# Mutating a helical minibinder against a Corynebacterium peptidase C26 family protein

The starting design was a 74-residue minibinder with two helices joined by a loop. It had no reliably modelled position on its target, a peptidase C26 family protein from Corynebacterium.

Target sequence: MTEITIIQPDPTVPIGRIAPWLEEIGATYTTVRLCREPVPAITDCGEGIIILGGAMDALNEEKAPWLPALRTLLDDALTTHIPVIGICLGHQIIANCFGGTVTVAAPGQGQEGAAEVTLTSEGACDPLLGALPTTFEVAESHFDAVDVLPPQATLLATGEPCPVQAFRLGSIVGVQFHPEATPELVEEWSKTNGTDSEAIVAKLRAVDKQVEANGRALIAAFVEQVGANQPKRACSVDAGV

Starting binder: HPLTEQERFNLMLAARLEFDEEIARSGGQTAATDALQEEFYKEVFKLFADPNVPDFAARLQEILERYLARHRRL

The predicted pose of the binder on its target:
Amino acid sequence: MTEITIIQPDPTVPIGRIAPWLEEIGATYTTVRLCREPVPAITDCGEGIIILGGAMDALNEEKAPWLPALRTLLDDALTTHIPVIGICLGHQIIANCFGGTVTVAAPGQGQEGAAEVTLTSEGACDPLLGALPTTFEVAESHFDAVDVLPPQATLLATGEPCPVQAFRLGSIVGVQFHPEATPELVEEWSKTNGTDSEAIVAKLRAVDKQVEANGRALIAAFVEQVGANQPKRACSVDAGV
Amino acid sequence: HPLTEQERFNLMLAARLEFDEEIARSGGQTAATDALQEEFYKEVFKLFADPNVPDFAARLQEILERYLARHRRL
């Protein structure tokens, strides 16, 4: 049975729709809440890791003192080939960890609500992003953005006004959009942001069936990749013995 | 030699950052600069999204120079 470790930096950004999708697939998960618990060692994680978003920025160790430990976990996951998907803040933390650049409150790149994302040529062939149509609907909620990809990272998806929507570095994928979010959750976030939550959520509800289907397909592909990766872990040399 | 998709993407990002820096140097964001910036981003993304643009780097530079000139007139 596949086990997924959920890293939750911010209690206001829960696992969301990912929980029932994992249950449908027969995967189990354990949530690590960084406001209450330390970042786990890679040897204490499941076969795959999902890093959720949060309201803090990817750079501020004072407000997010767990950032150094999370970078260690990410480095260990890359070295040991453990599949990771980072969502929004998680995507930005991954980019910063591996030498990319994140801009806080990036001018003109902020998004709230329904958006359209387009796969690159590499994204169409990616085991995760390739499960999605060339152009697909997502939920967005962010003001910070990745402006420079990590060295050796491959751009998988792009869009307007935020061009870095997804990338891969080895076993690690980051996505800027929120596959886990319901319209109600985006509404709550927009109210906290002081933006026009009623207009934002109305537009998102109009396309939510597509948004949900895309998120479900992405997570199903992730669990499939985690399951396919497991035969190689029987060679425990990569596990650091 | 033709640029790869990722090379074109990186050039587009560099052009966006250059325009952002010019706005910051010139007194920062206003409603007029926000609108101009949005228009610029849309145009360079449209250029990037077309895989068959001849002389991509030159065309991108031409767009950037036009928007820098428009910004100076604000």

Nothing was measured: all structures and binding effects were computational predictions. Each round mutated the best design so far, called the template, and was compared with it.

## Round 1: F9A/L11A

The call for F9A/L11A was that predicted binding went down. Both mutations cut large hydrophobic side chains on the binder's first helix back to a methyl group. Neither design docked convincingly, so no contact explained the drop.

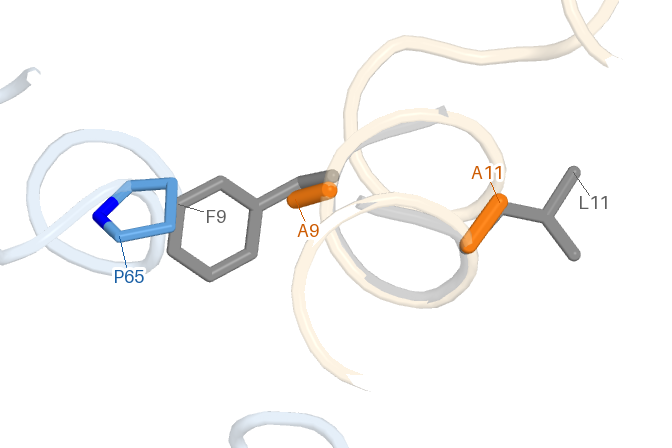
F9A/L11A near target Pro65, the old binder laid onto the new pose, with old side chains gray, new ones orange and target residues blue. In every panel, a dashed line is a polar contact in that particular model; the description keeps to bonds found in a majority of the models.

## Round 2: F9L/L13I

The complex with F9L/L13I was predicted to be looser than with the template. The first helix lost an aromatic ring and gained a beta-branched residue, which helices generally tolerate less well. Placement stayed uncertain.

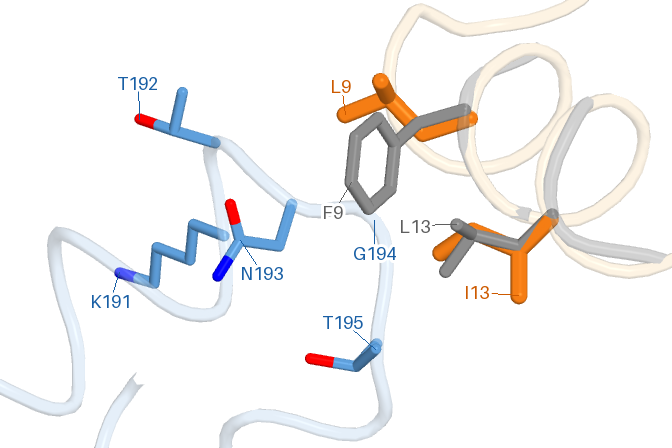
F9L/L13I, overlaid near target Lys191 to Thr195.

## Round 3: Q6T/F9S/K42R

Q6T/F9S/K42R was a probable impairment in the model. It put small hydroxyl side chains on the first helix and kept a positive charge on the second, without producing a dependable pose.

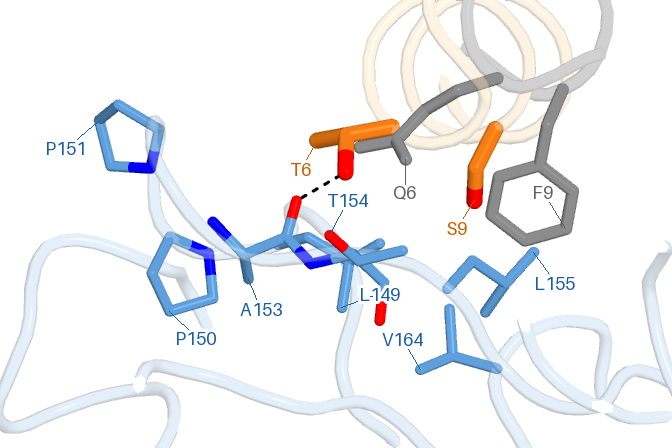
Q6T and F9S near target Leu149, Thr154, Leu155 and Val164.

## Round 4: E5Y/L17F

E5Y/L17F impaired predicted binding. Aromatic rings replaced an acid and a leucine on the first helix, but the binder still had no clear docking site.

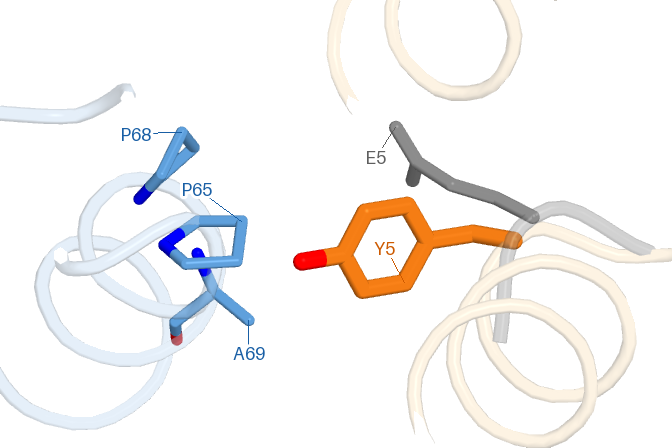
E5Y, overlaid near target Pro65, Pro68 and Ala69.

## Round 5: Q37N/F45Q

Per the model, binding after Q37N/F45Q moved downward. On the second helix, one amide was shortened and another replaced a ring. The interface remained unresolved.

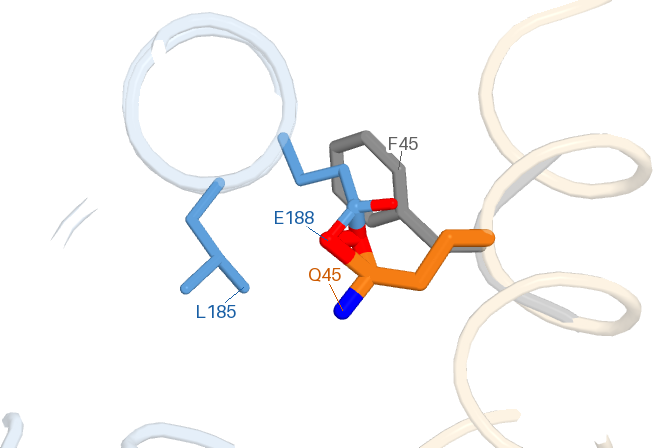
F45Q, overlaid near target Leu185 and Glu188.

## Round 6: L13A/F45V

The predicted effect of L13A/F45V was unfavorable. Each helix gave up hydrophobic bulk, though without a trustworthy pose the loss could not be traced to a contact.

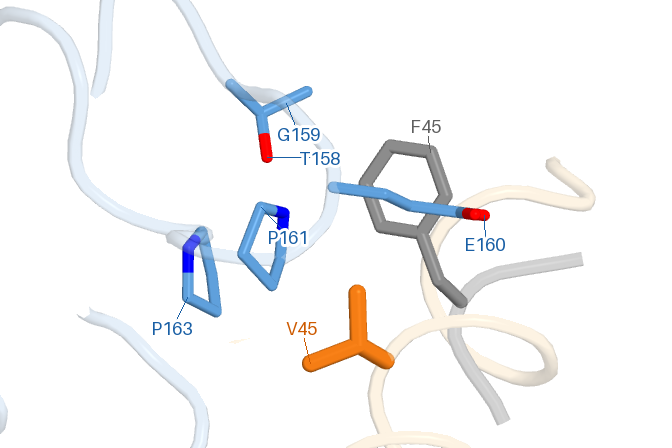
F45V near target Thr158 to Pro161 and Pro163.

## Round 7: K42N/F48Q

For K42N/F48Q, the computed call was weaker binding. Neutral amides replaced a charge and a ring on the second helix. Placement was again uncertain, and the starting design remained the template.

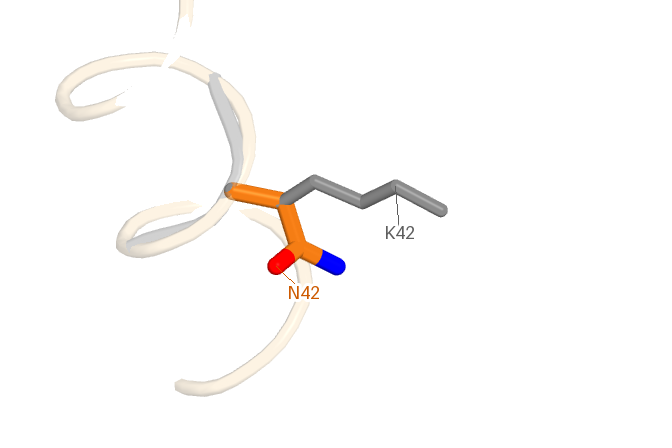
K42N in overlay, with no target residue close enough to draw.

## Round 8: F9A/N10Q

The complex with F9A/N10Q was predicted to be far tighter, and this design became the template. The binder now had a defined pose, with its Ala9 grazing target Leu155 and its Gln10 grazing Leu149.

Such light contacts hardly explained the gain. Removing the ring may have let the first helix approach the target, and glutamine favors helices more than asparagine does. However, F9A had not helped alongside L11A, and neither mutation was tested alone.

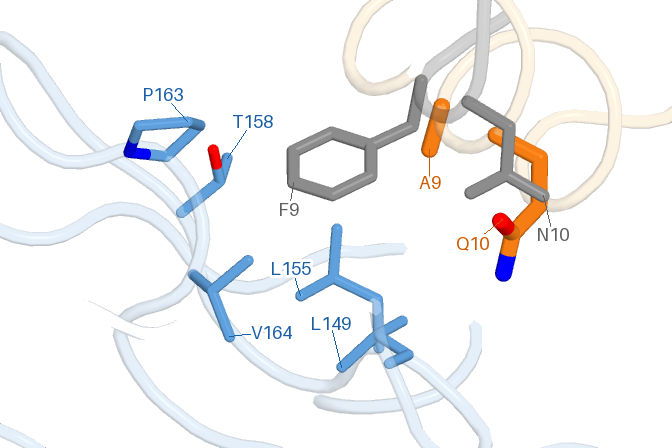
F9A/N10Q near target Leu149, Leu155, Thr158, Pro163 and Val164.

## Round 9: E5K/Q6N/R16K

E5K/Q6N/R16K was a probable large impairment, and the modelled pose dissolved. In the template, binder Glu5 had packed against target Thr120 and Ser121, hydrogen-bonding to Ser121 at both side chain and backbone. Binder Gln6 had lain against Glu122 and Leu155 and bonded to the Leu155 backbone. Binder Arg16 had bonded to the Pro161 backbone and rested on Pro163.

Reversing a charge, shortening an amide and removing a guanidinium could each have broken these first-helix anchors.

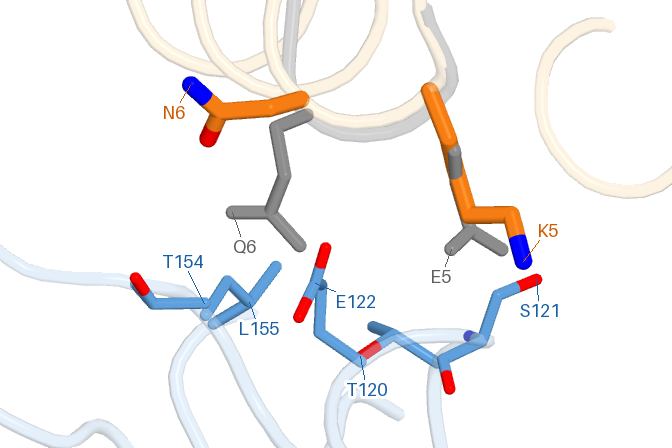
Q6N and E5K on the template's pose, near target Thr120 to Glu122, Thr154 and Leu155.

## Round 10: Y41L/F45V

Y41L/F45V greatly impaired predicted binding and left no settled pose. On the second helix, Tyr41 had hydrogen-bonded to the backbone of target Pro107 and leaned on Gly108, while Phe45 had covered target Thr158, Gly159 and Glu160. A flat ring can lie close over a glycine, and valine probably could not reach as far. The two mutations' effects were not separated.

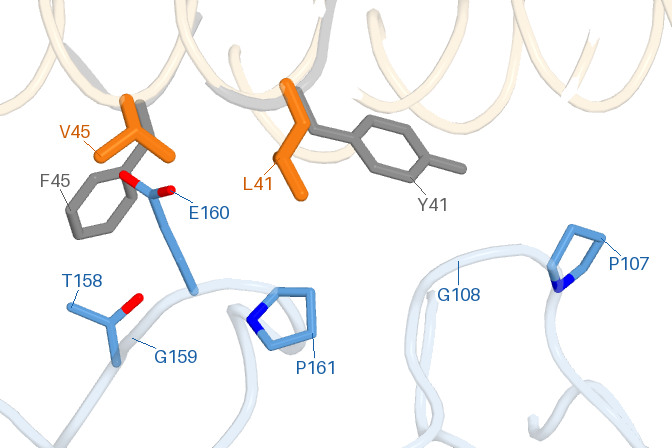
F45V and Y41L on the template's pose, near target Pro107, Gly108 and Thr158 to Pro161.

## Round 11: E5N/R16H

Modelled binding after E5N/R16H moved sharply downward, and the docking became unreliable. Both replacements were shorter and largely neutral. They may have fallen short of target Ser121 and Pro161, which binder Glu5 and Arg16 had reached.

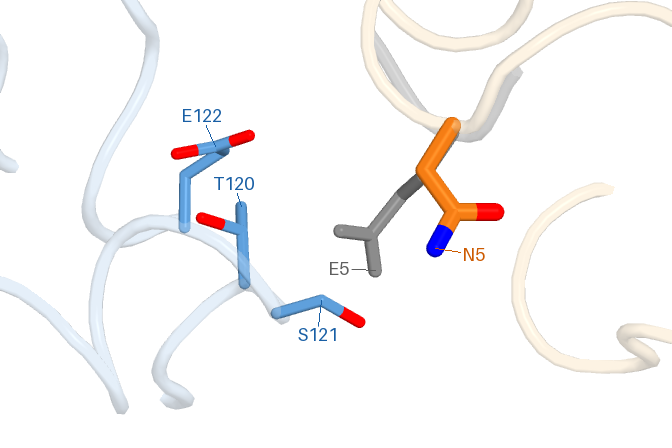
E5N on the template's pose, near target Thr120, Ser121 and Glu122.

## Round 12: Q10N/F45Y

The predicted effect of Q10N/F45Y was strongly unfavorable, with no clear pose remaining. The binder regained its original Asn10 in place of the glutamine that brushed target Leu149, and a hydroxyl was added to the ring covering Thr158 to Glu160. This round alone could not say which mattered.

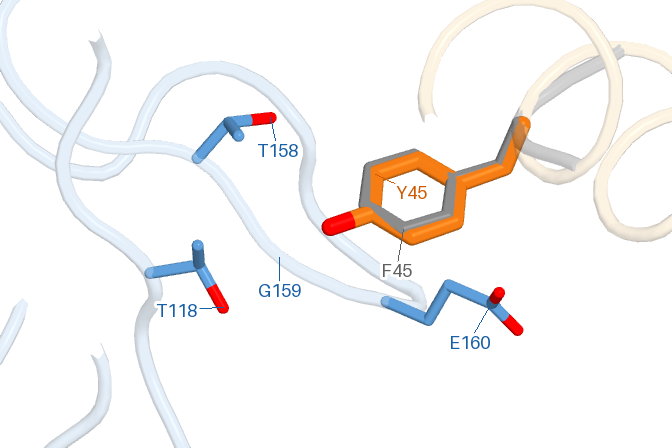
F45Y on the template's pose, near target Thr118 and Thr158 to Glu160.

## Round 13: E5D/Q10Y/F48L

The call for E5D/Q10Y/F48L was far weaker predicted binding, and the binder lost its placement. Asp5 kept the charge but had less reach toward target Ser121. Tyr10 added bulk where glutamine had skimmed Leu149, and Leu48 replaced a ring that had just met Thr158. Any of these could have contributed.

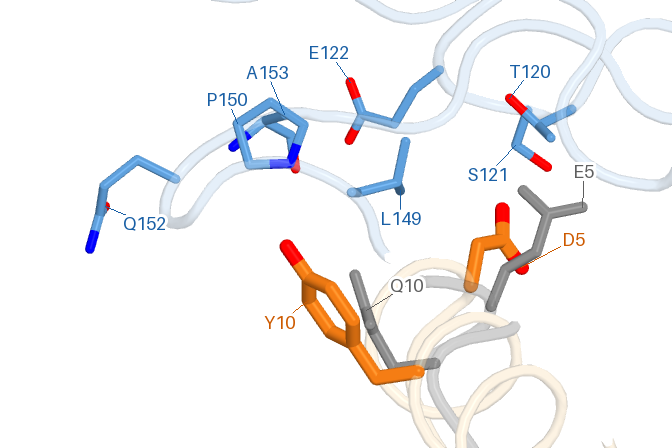
E5D and Q10Y on the template's pose, near target Thr120 to Glu122, Leu149 and Pro150.

## Round 14: L17K/F45Y

The complex with L17K/F45Y was predicted to be far tighter, making it the new template. Binder Leu17 had only grazed target Asp147 and Val148, and Lys17 instead grazed Thr101. Binder Tyr45 covered Thr158 to Glu160 as phenylalanine had.

These contacts changed too little to explain the gain, although lysine plausibly suited the neighborhood of an aspartate better than leucine. Since tyrosine was accommodated here, Q10N became the likelier cause of the drop in round 12.

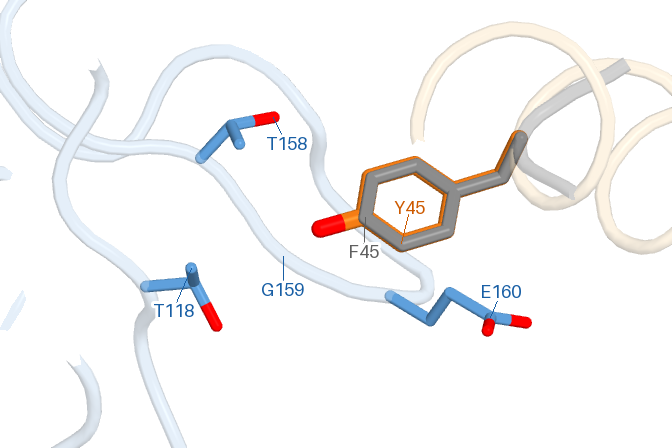
F45Y near target Thr118 and Thr158 to Glu160.

## Round 15: I23V/D34E

I23V/D34E was a probable wash in the model and was not kept. These conservative swaps, one on each helix, made no lasting target contact before or after.

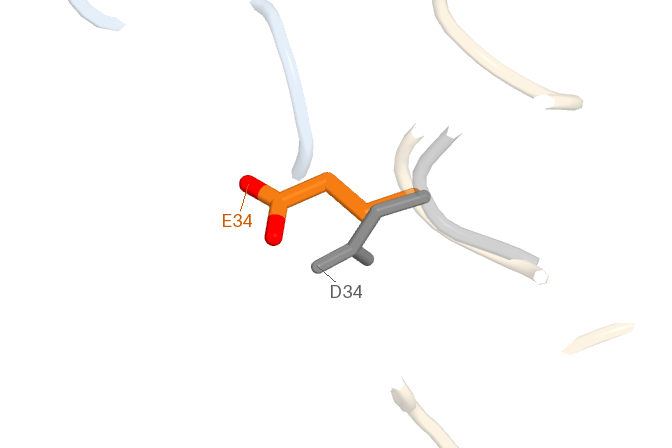
D34E, with no target residue close enough to draw.

## Round 16: Q6H/R16K

Q6H/R16K severely impaired predicted binding and left the pose undefined. Histidine may have been unable to reproduce binder Gln6's bond to the target Leu155 backbone. Lysine kept Arg16's charge but lacked the flat guanidinium suited to the surface at target Pro161 and Pro163. Every variant altering either position had lost, though always with other mutations present.

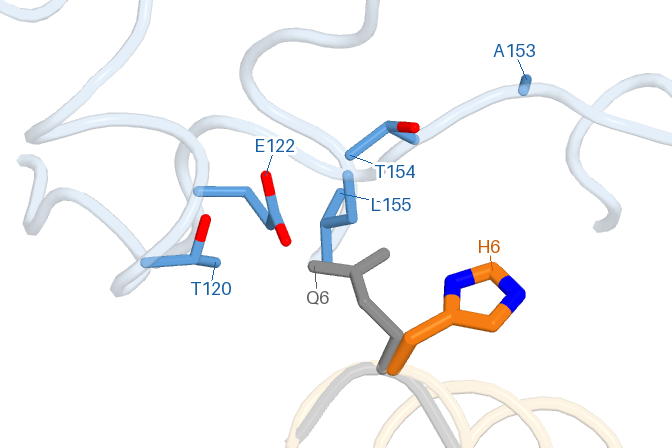
Q6H on the template's pose, near target Thr120, Glu122 and Ala153 to Leu155.

## Round 17: D20H/E21Q/D34E

Per the model, binding after D20H/E21Q/D34E moved downward. None of the original residues had held the target, and only the new His20 did, packing against target Pro107. The contacts did not explain the decline. Removing two negative charges from the first helix may have mattered, since D34E had been part of a neutral pair.

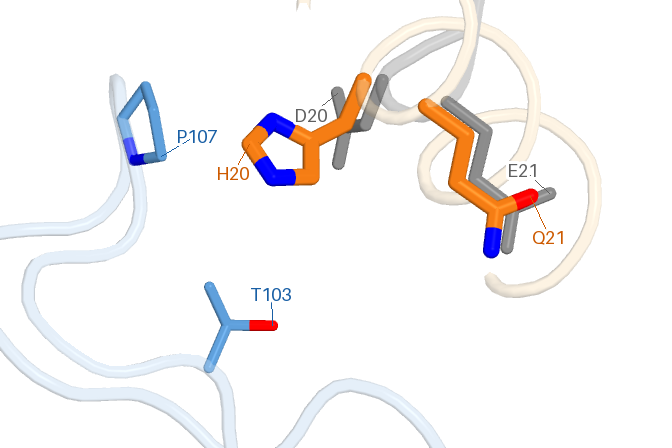
D20H and E21Q near target Thr103 and Pro107.

## Round 18: A24K/Y41G/A49R

The predicted effect of A24K/Y41G/A49R was favorable, and all three were kept. Binder Arg49 reached target Thr118, which alanine had not, while position 24 stayed clear of the target. Gly41 gave up tyrosine's contacts with target Pro107 and Gly108, and binder Glu5 stopped packing against Ser121 but kept its hydrogen bonds.

The new arginine contact may have offset these losses, but it was not isolated. Tyr41 was dispensable here, which cast more suspicion on F45V in round 10.

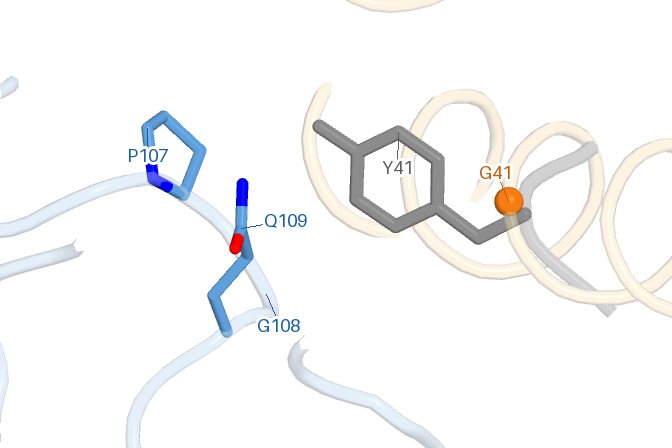
Y41G near target Pro107, Gly108 and Gln109.

## The final design

The best design came from round 18 and carried F9A/N10Q/L17K/A24K/Y41G/F45Y/A49R. It had a confidently modelled interface and far better predicted binding than the start.

Final binder: HPLTEQERAQLMLAARKEFDEEIKRSGGQTAATDALQEEFGKEVYKLFRDPNVPDFAARLQEILERYLARHRRL

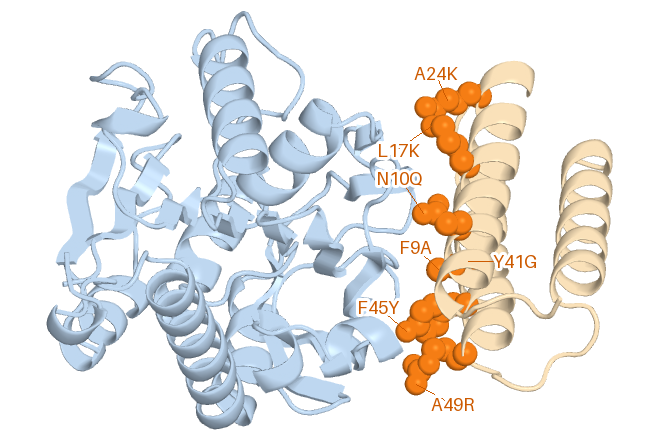
The final complex, with the target pale blue, the binder pale orange and side chains that differ from the start as orange spheres.

## What this target wants from a binder

On the binder's first helix, the predictions favored long polar side chains: Glu5 bonding to target Ser121, Gln6 to the Leu155 backbone and Arg16 to the Pro161 backbone. Among them, Leu13 supplied hydrophobic packing against target Leu149, Pro163 and Val164. In the final model, binder Lys17 formed a salt bridge with Asp147 and lay against Val148. A small Ala9 paired with Gln10 accompanied the first defined pose.

On the second helix, they favored an aromatic ring at position 45 over target Thr158 to Glu160, with the final Tyr45 also hydrogen-bonding to Thr158. Binder Phe48 packed on Thr158 and the long Arg49 on Thr118. Binder Gln37 and the loop residue Gln29 met target Pro107.

The predictions argued against shortening or replacing Glu5, Gln6, Gln10 and Arg16, even with similar chemistry, and against removing the ring at position 45. Because every mutation came with others, these preferences remained inferences from combinations.